The binder covers a mixed surface on a pyridoxamine 5'-phosphate oxidase family protein from the Terrabacteria group. The site takes in the edge of a β-strand, the neighbouring loops and parts of two helices, and it presents both polar and hydrophobic groups. The binder is a minibinder of 83 residues. All structures and outcomes described here are computed predictions, and none has been checked by experiment.

Target sequence: MHLTNIKKRRRNVAKLTEEMKALIANQQAFIATASPEGAPNIATKGSTRVFDDEHILFFELTGGHTWENLQKNPKIAIAVVDRSKMQGYRFVGTAEIITTGELYAAAQKLAETLKIPIPPKAAVKVKVEEIYNLGRGGQKVS

Starting binder sequence: GERELPAEPPSAPGDTFTLEVDGRERTFEIVFVNPLDVEDPDDPDAPALYLMIVRDVETGKLYRLNLIRLAGRVTVRLFEPLN

The two are predicted to dock like this:
């Protein structure tokens, strides 16, 4: 029965499943961005977490290439993988930069709790538009 | 407290390292690494923020640790034990 349900997920209306939420909560996230000219960057953002069924949140703390890229190009991909279970997903979407309000205050609270001596650049809220399986099967799932 | 280290990236879970704690050299094993904000770990001039859980190999106690590289300086802070 389970073997007969290997199917693609829908595009552009992507909802996070409980399996995806567990991976986001427990696995290292790799964040891919690009300059307007297409120069790619990958960074780890260990603050990555589920915001709701359609959004992933992370905090931009250092202001490196991810920050520079997102100022001019909001396209983003996030990968999470659990190699011990051979499970993984790539989430593709659009980033919103948030420098005020409750989400930015949450970034500030994390930095204060962890004694990080610089103010965060932003909270980054990602609308998930497409989801691809990176584990067994390696197929687009939404 | 805070301690300054050579500019080195964090190692993988299972690896060990030493710190001087209260005048004594203590060996810790890395249990868990959260690269909180890392892009260019091998560039000593790039910022990097790591959170870790480490185990004192002699006592078995777990600690939270941050490792922060900013402006070319690497500092380590060992937080209270997790128990």
């Amino acid at each position: 029965m389970h073997l007969t349900n290997i199917k693609k997920r829908r595009r552009n209306v992507a909802k996070l499943t409980e399996e995806m939420k567990a991976l986001i909560a427990n696995q290292q996230a790799f964040i891919a961005t690009a300059s307007p000219e297409g120069a790619p960057n990958i960074a780890t953002k260990g603050s990555t977490r589920v915001f709701d069924d359609e959004h992933i949140l992370f905090f931009e703390l250092t202001g490196g290439h991810t920050w520079e890229n997102l100022q001019k190009n909001p396209k983003i991909a996030i990968a999470v993988v659990d190699r011990s279970k051979m499970q993984g997903y790539r989430f593709v979407g659009t980033a919103e930069i948030i420098t005020t309000g409750e989400l930015y205050a949450a970034a500030q609270k994390l930095a204060e709790t962890l004694k990080i001596p610089i103010p965060p650049k932003a909270a980054v809220k990602v609308k998930v538009e497409e989801i691809y399986n990176l584990g067994r099967g390696g197929q687009k799932v939404s | 407290g805070e301690r300054e280290l050579p500019a080195e990236p964090p190692s993988a879970p299972g690896d060990t390292f030493t710190l001087e704690v209260d005048g004594r050299e203590r060996t810790f094993e890395i249990v868990f690494v959260n690269p909180l904000d890392v892009e260019d770990p091998d560039d000593p001039d790039a910022p990097a923020l790591y959170l870790m859980i480490v185990r004192d190999v002699e006592t078995g106690k777990l600690y939270r640790l941050n490792l922060i590289r900013l402006a070319g300086r690497v500092t380590v802070r060992l937080f209270e034990p997790l128990n």

Every change is made in the binder. Each variant is built on the working design, the best one so far, and compared with it. The starting binder holds that role first.

The first variant is L36Y+I68E. Binder Leu36, in strand 2, pairs its backbone with target Gly46 and rests against Ser47 and Leu61, while binder Ile68, in strand 4, touches target Ile116. Computed binding stays about level, and the starting design is retained. Tyr36 keeps the backbone pairing and reaches target Leu114, whereas Glu68 only grazes the target. New backbone hydrogen bonds along strand 2 may offset the lost packing.

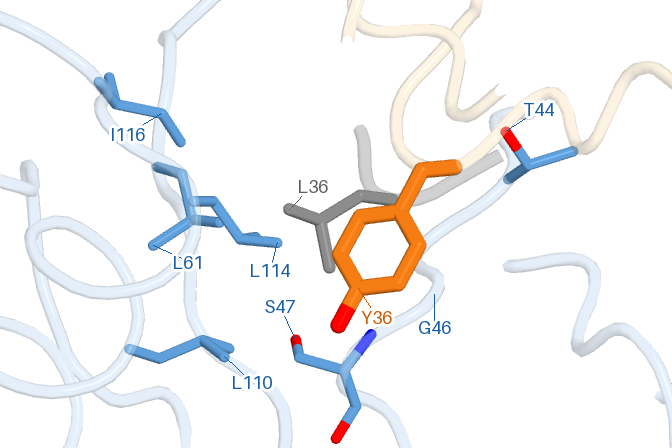
L36Y near target Gly46, Leu61 and Leu114, with the old side chain in gray, the new one in orange and target residues in blue. Each close-up shows one of several predicted models, with close polar atoms joined by dashes; only those that persist from model to model count as bonds in the text.

L36Q+D40I changes the same leucine along with binder Asp40, a loop residue that hydrogen-bonds to target His65. Computed binding goes down sharply. The variant has no reliable predicted placement, so its contacts are unknown. Giving up hydrophobic packing and a polar contact together is a possible cause.

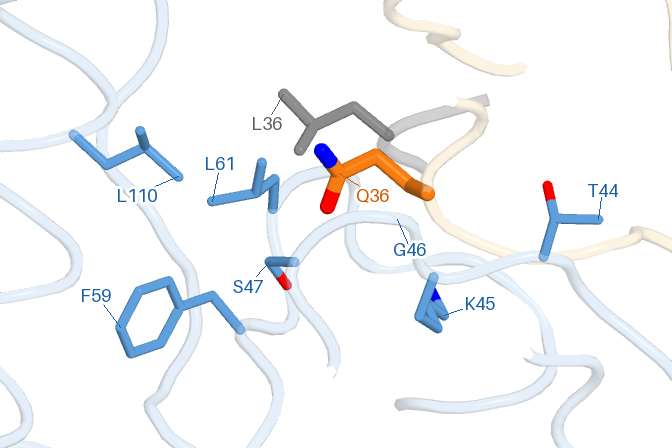
L36Q, with the variant laid onto the earlier design's pose, near target Gly46, Ser47 and Leu61.

In P47Q+I68L, the binder residues replaced are Pro47, which lies in a loop against target Thr62, and Ile68, beside target Ile116. The result is a large drop in computed binding. Gln47 still touches Thr62, and Leu68 shifts to target Pro117. Binder Asp37 and Leu49 both lose their packing against target Leu61, which suggests that the pair disturbs the fit beyond the changed positions.

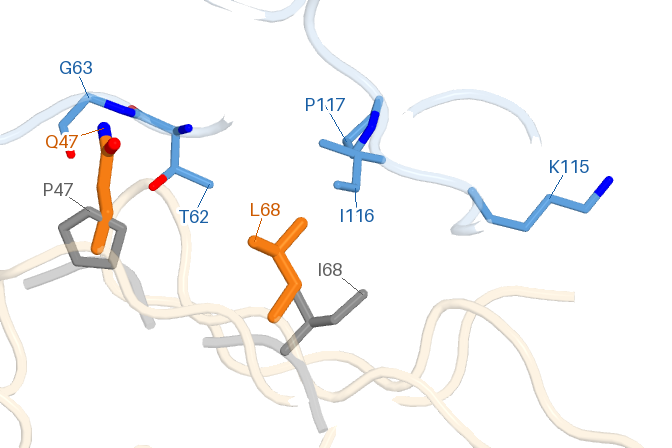
P47Q+I68L with target Thr62, Ile116 and Pro117.

P35H+L49I alters binder Pro35, which sits in strand 2 against target Gln28 and Thr44, and binder Leu49, which meets target Leu61, Thr62 and Ile116 from strand 3. Computed binding goes up, and this becomes the working design. His35 keeps the proline's packing partners, hydrogen-bonds to Thr44 through its side chain and gains a backbone hydrogen bond to Gln28. Ile49 touches the same residues as leucine did, and binder Arg77 and Leu78 gain contacts with target Lys115. Added polar bonding with packing preserved is a plausible reason, although neither change is tested alone.

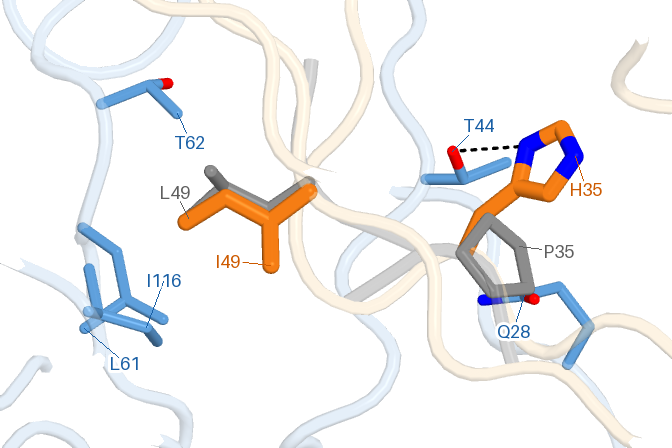
P35H+L49I with target Gln28, Thr44, Leu61, Thr62 and Ile116.

Next comes V38G+D40I. Binder Val38 pairs its backbone with target Thr44 at the end of strand 2, and binder Asp40 bonds to target His65. Computed binding falls steeply, and no dependable arrangement of the complex emerges. Glycine may make the strand too flexible, and an isoleucine side chain cannot replace the aspartate's hydrogen bond. Both variants containing D40I fare badly, but each carries another change.

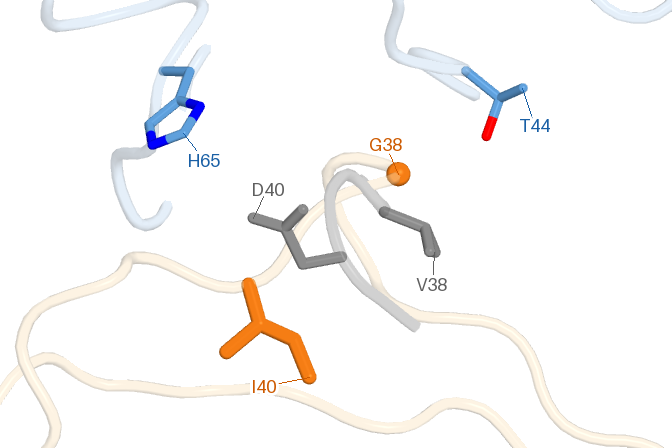
V38G+D40I beside target Thr44 and His65.

L36E+L78F replaces two binder leucines: Leu36, against target Gly46, Ser47 and Leu61, and Leu78, which touches target Leu114 and Lys115 from strand 5. Computed binding goes down by a wide margin. Glu36 bonds to the Ser47 backbone but leaves Leu61, and Phe78 retains only Leu114. Binder His35 also loses its backbone pairing with Gly46 and its side-chain bond to target Thr44, so a poorer seating of strand 2 may contribute.

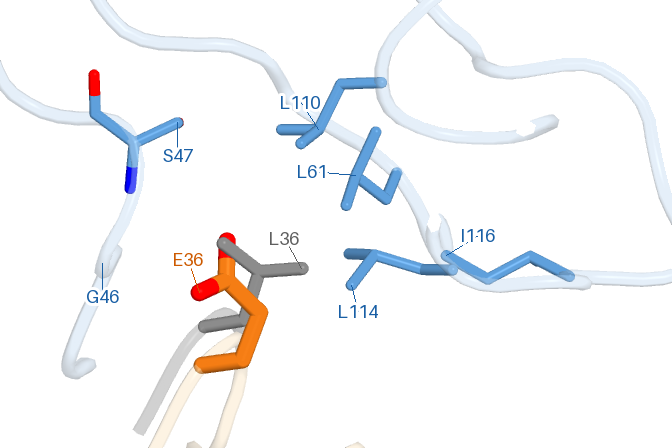
L36E among target Gly46, Ser47, Leu61 and Leu114.

L36S+R77W combines another change at Leu36 with one at binder Arg77, a strand 5 residue that bonds to the backbone of target Lys115 and lies against Lys115 and Pro117. Computed binding goes down. Ser36 makes backbone hydrogen bonds to the target strand but has none of the leucine's packing, and Trp77 touches only Lys115. Binder His35 loses packing too, so the extra backbone bonds apparently do not compensate for a looser side-chain fit.

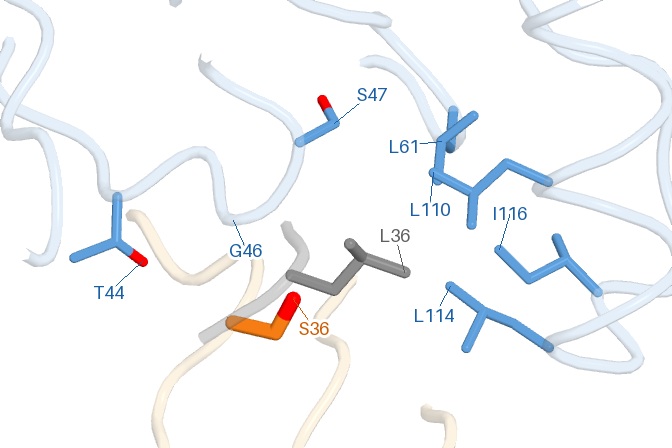
L36S near target Thr44, Gly46, Ser47 and Leu61.

V38M+L70Q changes binder Val38, the backbone partner of target Thr44, and binder Leu70, which covers target Pro117 and Ile118 from strand 4. A large fall in computed binding follows. Met38 preserves the backbone bonds, and Gln70 keeps Ile118 but loses Pro117. These modest differences do not explain the size of the fall. The loss of a strand-favoring valine and the arrival of an amide on a hydrophobic patch could both play a part.

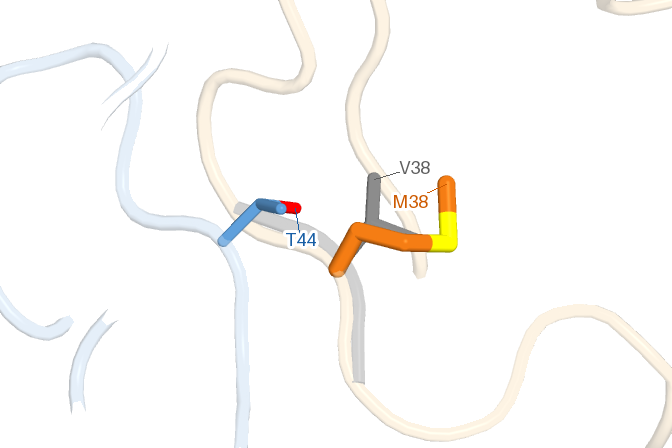
V38M next to target Thr44.

In N66W+L78Y, aromatic residues replace binder Asn66, which bonds from strand 4 to the backbone of target Leu114, and binder Leu78, which touches target Leu114 and Lys115. Computed binding drops far below that of the working design. Trp66 keeps the hydrogen bond and leans on Leu114, but Tyr78 touches only Lys115. Binder Leu51 loses Leu114 and binder Arg77 loses Lys115, as though the larger rings crowd their neighbours off this part of the target.

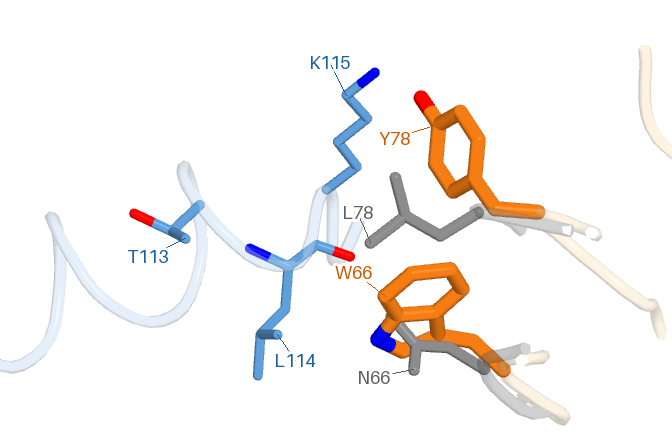
N66W+L78Y with target Thr113, Leu114 and Lys115.

V38S+E39M changes Val38, paired with target Thr44, and the binder loop residue that follows it. Glu39 forms a salt bridge with target Lys45 and hydrogen-bonds to target Asn41, Thr66 and the backbone of His65 and Thr66. Computed binding goes down heavily. Ser38 maintains the backbone pairing, but Met39 merely brushes target Ile42 and Ala43. A carboxylate suits a site lined by a lysine and the backbone amides at the start of a helix, so its removal probably contributes.

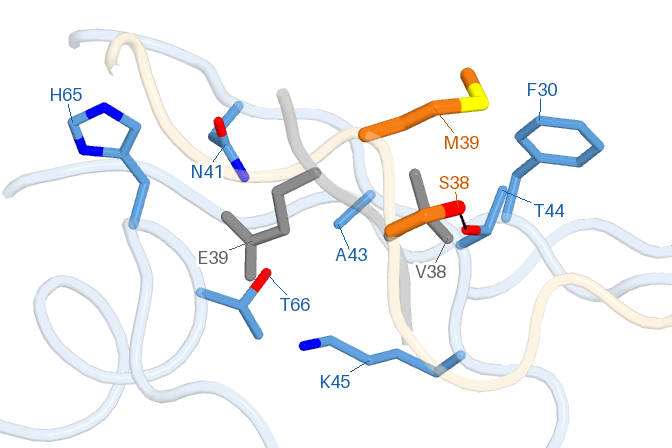
V38S+E39M with target Asn41, Thr44, Lys45, His65 and Thr66.

L36N+D37H alters adjacent residues in binder strand 2. Leu36 rests on target Gly46, Ser47 and Leu61, while Asp37 forms a salt bridge with target Lys45 and hydrogen-bonds to the Thr62 side chain and the backbone of Leu61 and Thr62. Computed binding is much lower, and the prediction cannot place the binder with confidence. Histidine lacks the negative charge that suits this site, though the loss of the leucine may also matter.

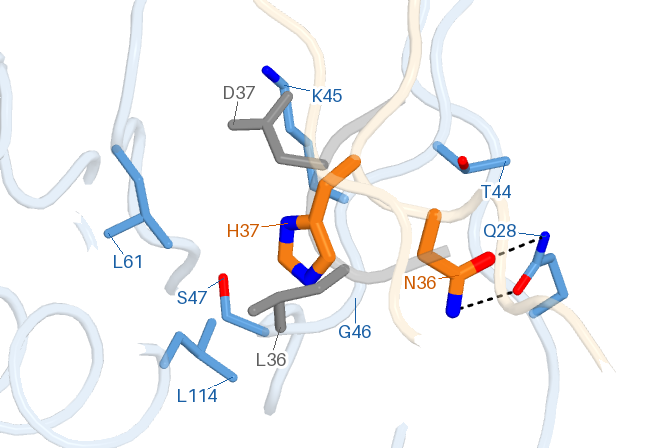
L36N+D37H near target Lys45, Gly46, Ser47 and Leu61.

L36R+L78R puts arginine in place of binder Leu36, beside target Ser47 and Leu61, and binder Leu78, beside target Leu114 and Lys115. Computed binding is essentially unchanged, so the changes are not kept. Arg36 retains the backbone pairing with target Gly46 and reaches Leu114, and Arg78 lies along target Thr113 and Lys115. The long aliphatic stem of arginine may partly stand in for leucine, with new backbone bonds balancing the contacts that binder His35 loses.

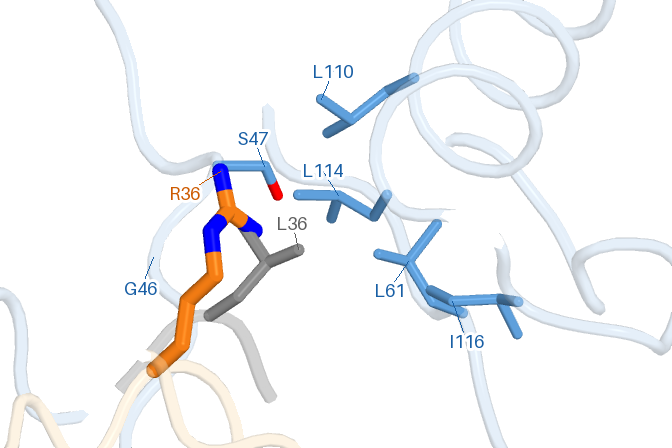
L36R among target Gly46, Leu61 and Leu114.

E39Y+L78M replaces binder Glu39, with its polar network around target Lys45 and Thr66, and binder Leu78, against target Leu114 and Lys115. This pair sends computed binding down sharply. Met78 keeps the leucine's partners, but Tyr39 only rests on target His65, and binder Asp40 loses its hydrogen bond to that histidine. As with methionine at position 39, the missing carboxylate is the likeliest explanation.

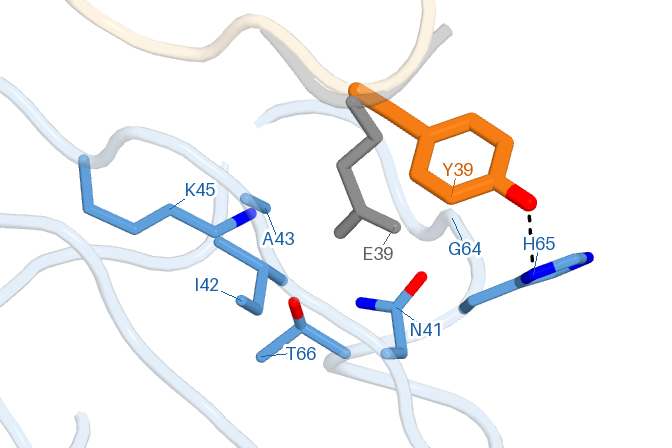
E39Y with target Asn41, Lys45, His65 and Thr66.

E39D+A48S changes the same glutamate together with binder Ala48, a strand 3 residue in faint contact with target Thr62. Computed binding goes up, and both changes enter the working design. Asp39 preserves the salt bridge and hydrogen bonds of the glutamate, while Ser48 remains at the margin. Binder Asp40 now lies against target His65 and binder Asn66 against target Leu114, although binder Arg77 loses its bond to target Lys115. The shorter acid may let the binder sit closer, but an effect of the serine cannot be excluded.

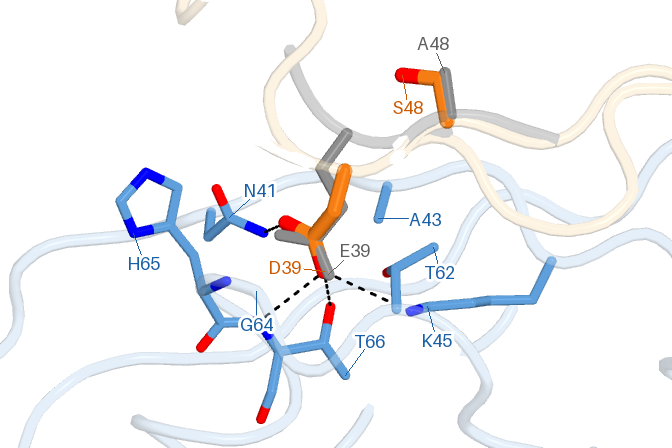
E39D+A48S with target Asn41, Lys45, Thr62, His65 and Thr66.

L36Y+R77L returns to binder Leu36, on target Gly46, Ser47 and Leu61, and binder Arg77, on target Lys115 and Pro117. There is a decline in computed binding. Tyr36 again trades Ser47 and Leu61 for target Leu114, Leu77 moves to target Ile116, and binder His35 loses its side-chain contacts. The earlier neutral result with L36Y casts some suspicion on R77L, but that variant had Pro35, and tyrosine could cost more beside histidine.

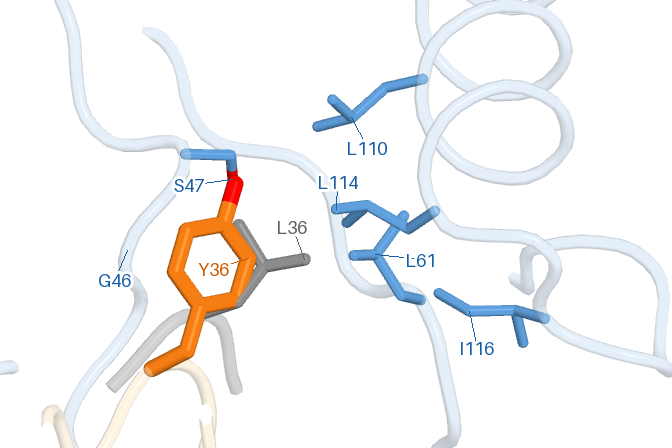
L36Y near target Gly46, Ser47, Leu61 and Leu114.

P47S+I49R changes binder Pro47, against target Thr62, and binder Ile49, which touches target Leu61, Thr62 and Ile116. Computed binding goes down greatly, leaving no trustworthy model of the contacts. A long, charged side chain probably fits poorly in the largely hydrophobic space at position 49, and losing the proline may also loosen the preceding loop.

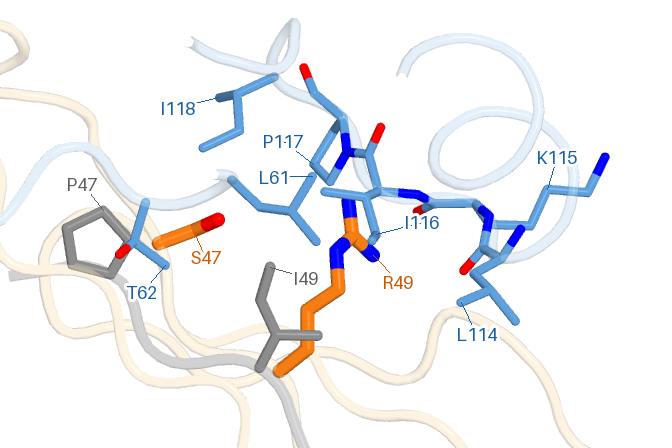
P47S+I49R, with the variant laid onto the earlier design's pose, near target Leu61, Thr62 and Ile116.

S11T+N66S alters binder Ser11, a loop residue with no lasting target contact, and binder Asn66, which touches target Leu114 and bonds to its backbone. Computed binding rises, and the variant becomes the working design. Thr11 likewise makes no steady contact. Ser66 keeps the hydrogen bond without the packing, and binder Ile68 gains contact with target Pro117. A smaller donor may allow strand 4 to settle against the target loop, although the two changes are not separated.

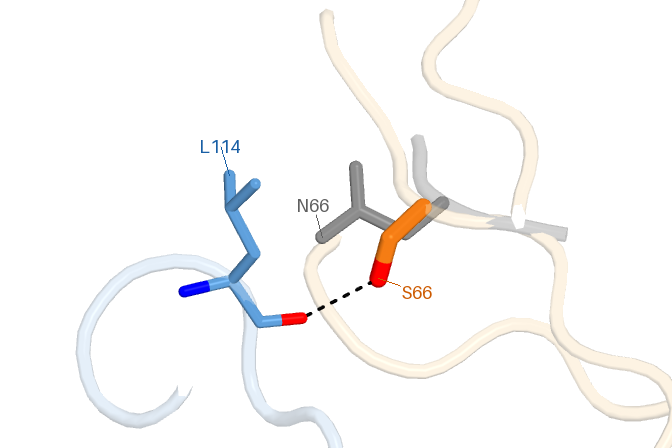
N66S beside target Leu114.

The best design overall carries P35H+L49I, E39D+A48S and S11T+N66S. Its computed binding is far above that of the starting binder, and its interface is predicted with confidence.

Final binder sequence: GERELPAEPPTAPGDTFTLEVDGRERTFEIVFVNHLDVDDPDDPDAPSIYLMIVRDVETGKLYRLSLIRLAGRVTVRLFEPLN

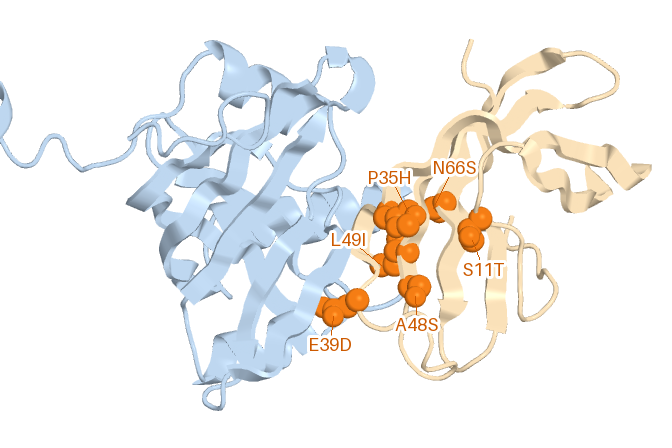
The whole final complex, with the target in pale blue, the binder in pale orange and the side chains that differ from the start as orange spheres.

The predictions favor a binder whose strand at positions 35 to 38 pairs with the backbone of target Thr44 and Gly46. In the best design, His35 adds a side-chain hydrogen bond, Leu36 packs against target Leu61 and Val38 probably steadies the strand. Tyrosine and arginine at position 36 can be tolerated, whereas every variant with serine, asparagine, glutamine or glutamate there has lower computed binding. Carboxylates are favored at binder positions 37 and 39, where they share target Lys45 and accept hydrogen bonds from the target backbone, with binder Asp40 engaging target His65 alongside.

Across the rest of the site, the predictions favor medium-sized aliphatic side chains at binder positions 49, 68, 70 and 78, facing target Leu61 and the stretch from Leu114 to Ile118. They are accompanied by proline at position 47, a small hydrogen-bond donor at 66 and arginine at 77. The features to avoid are loss of the acids at 37, 39 or 40, glycine in the pairing strand, arginine at 49, glutamine at 70 and bulky aromatic rings at 66, 77 or 78. Because every variant contains a pair of changes, each preference at a single position remains an inference.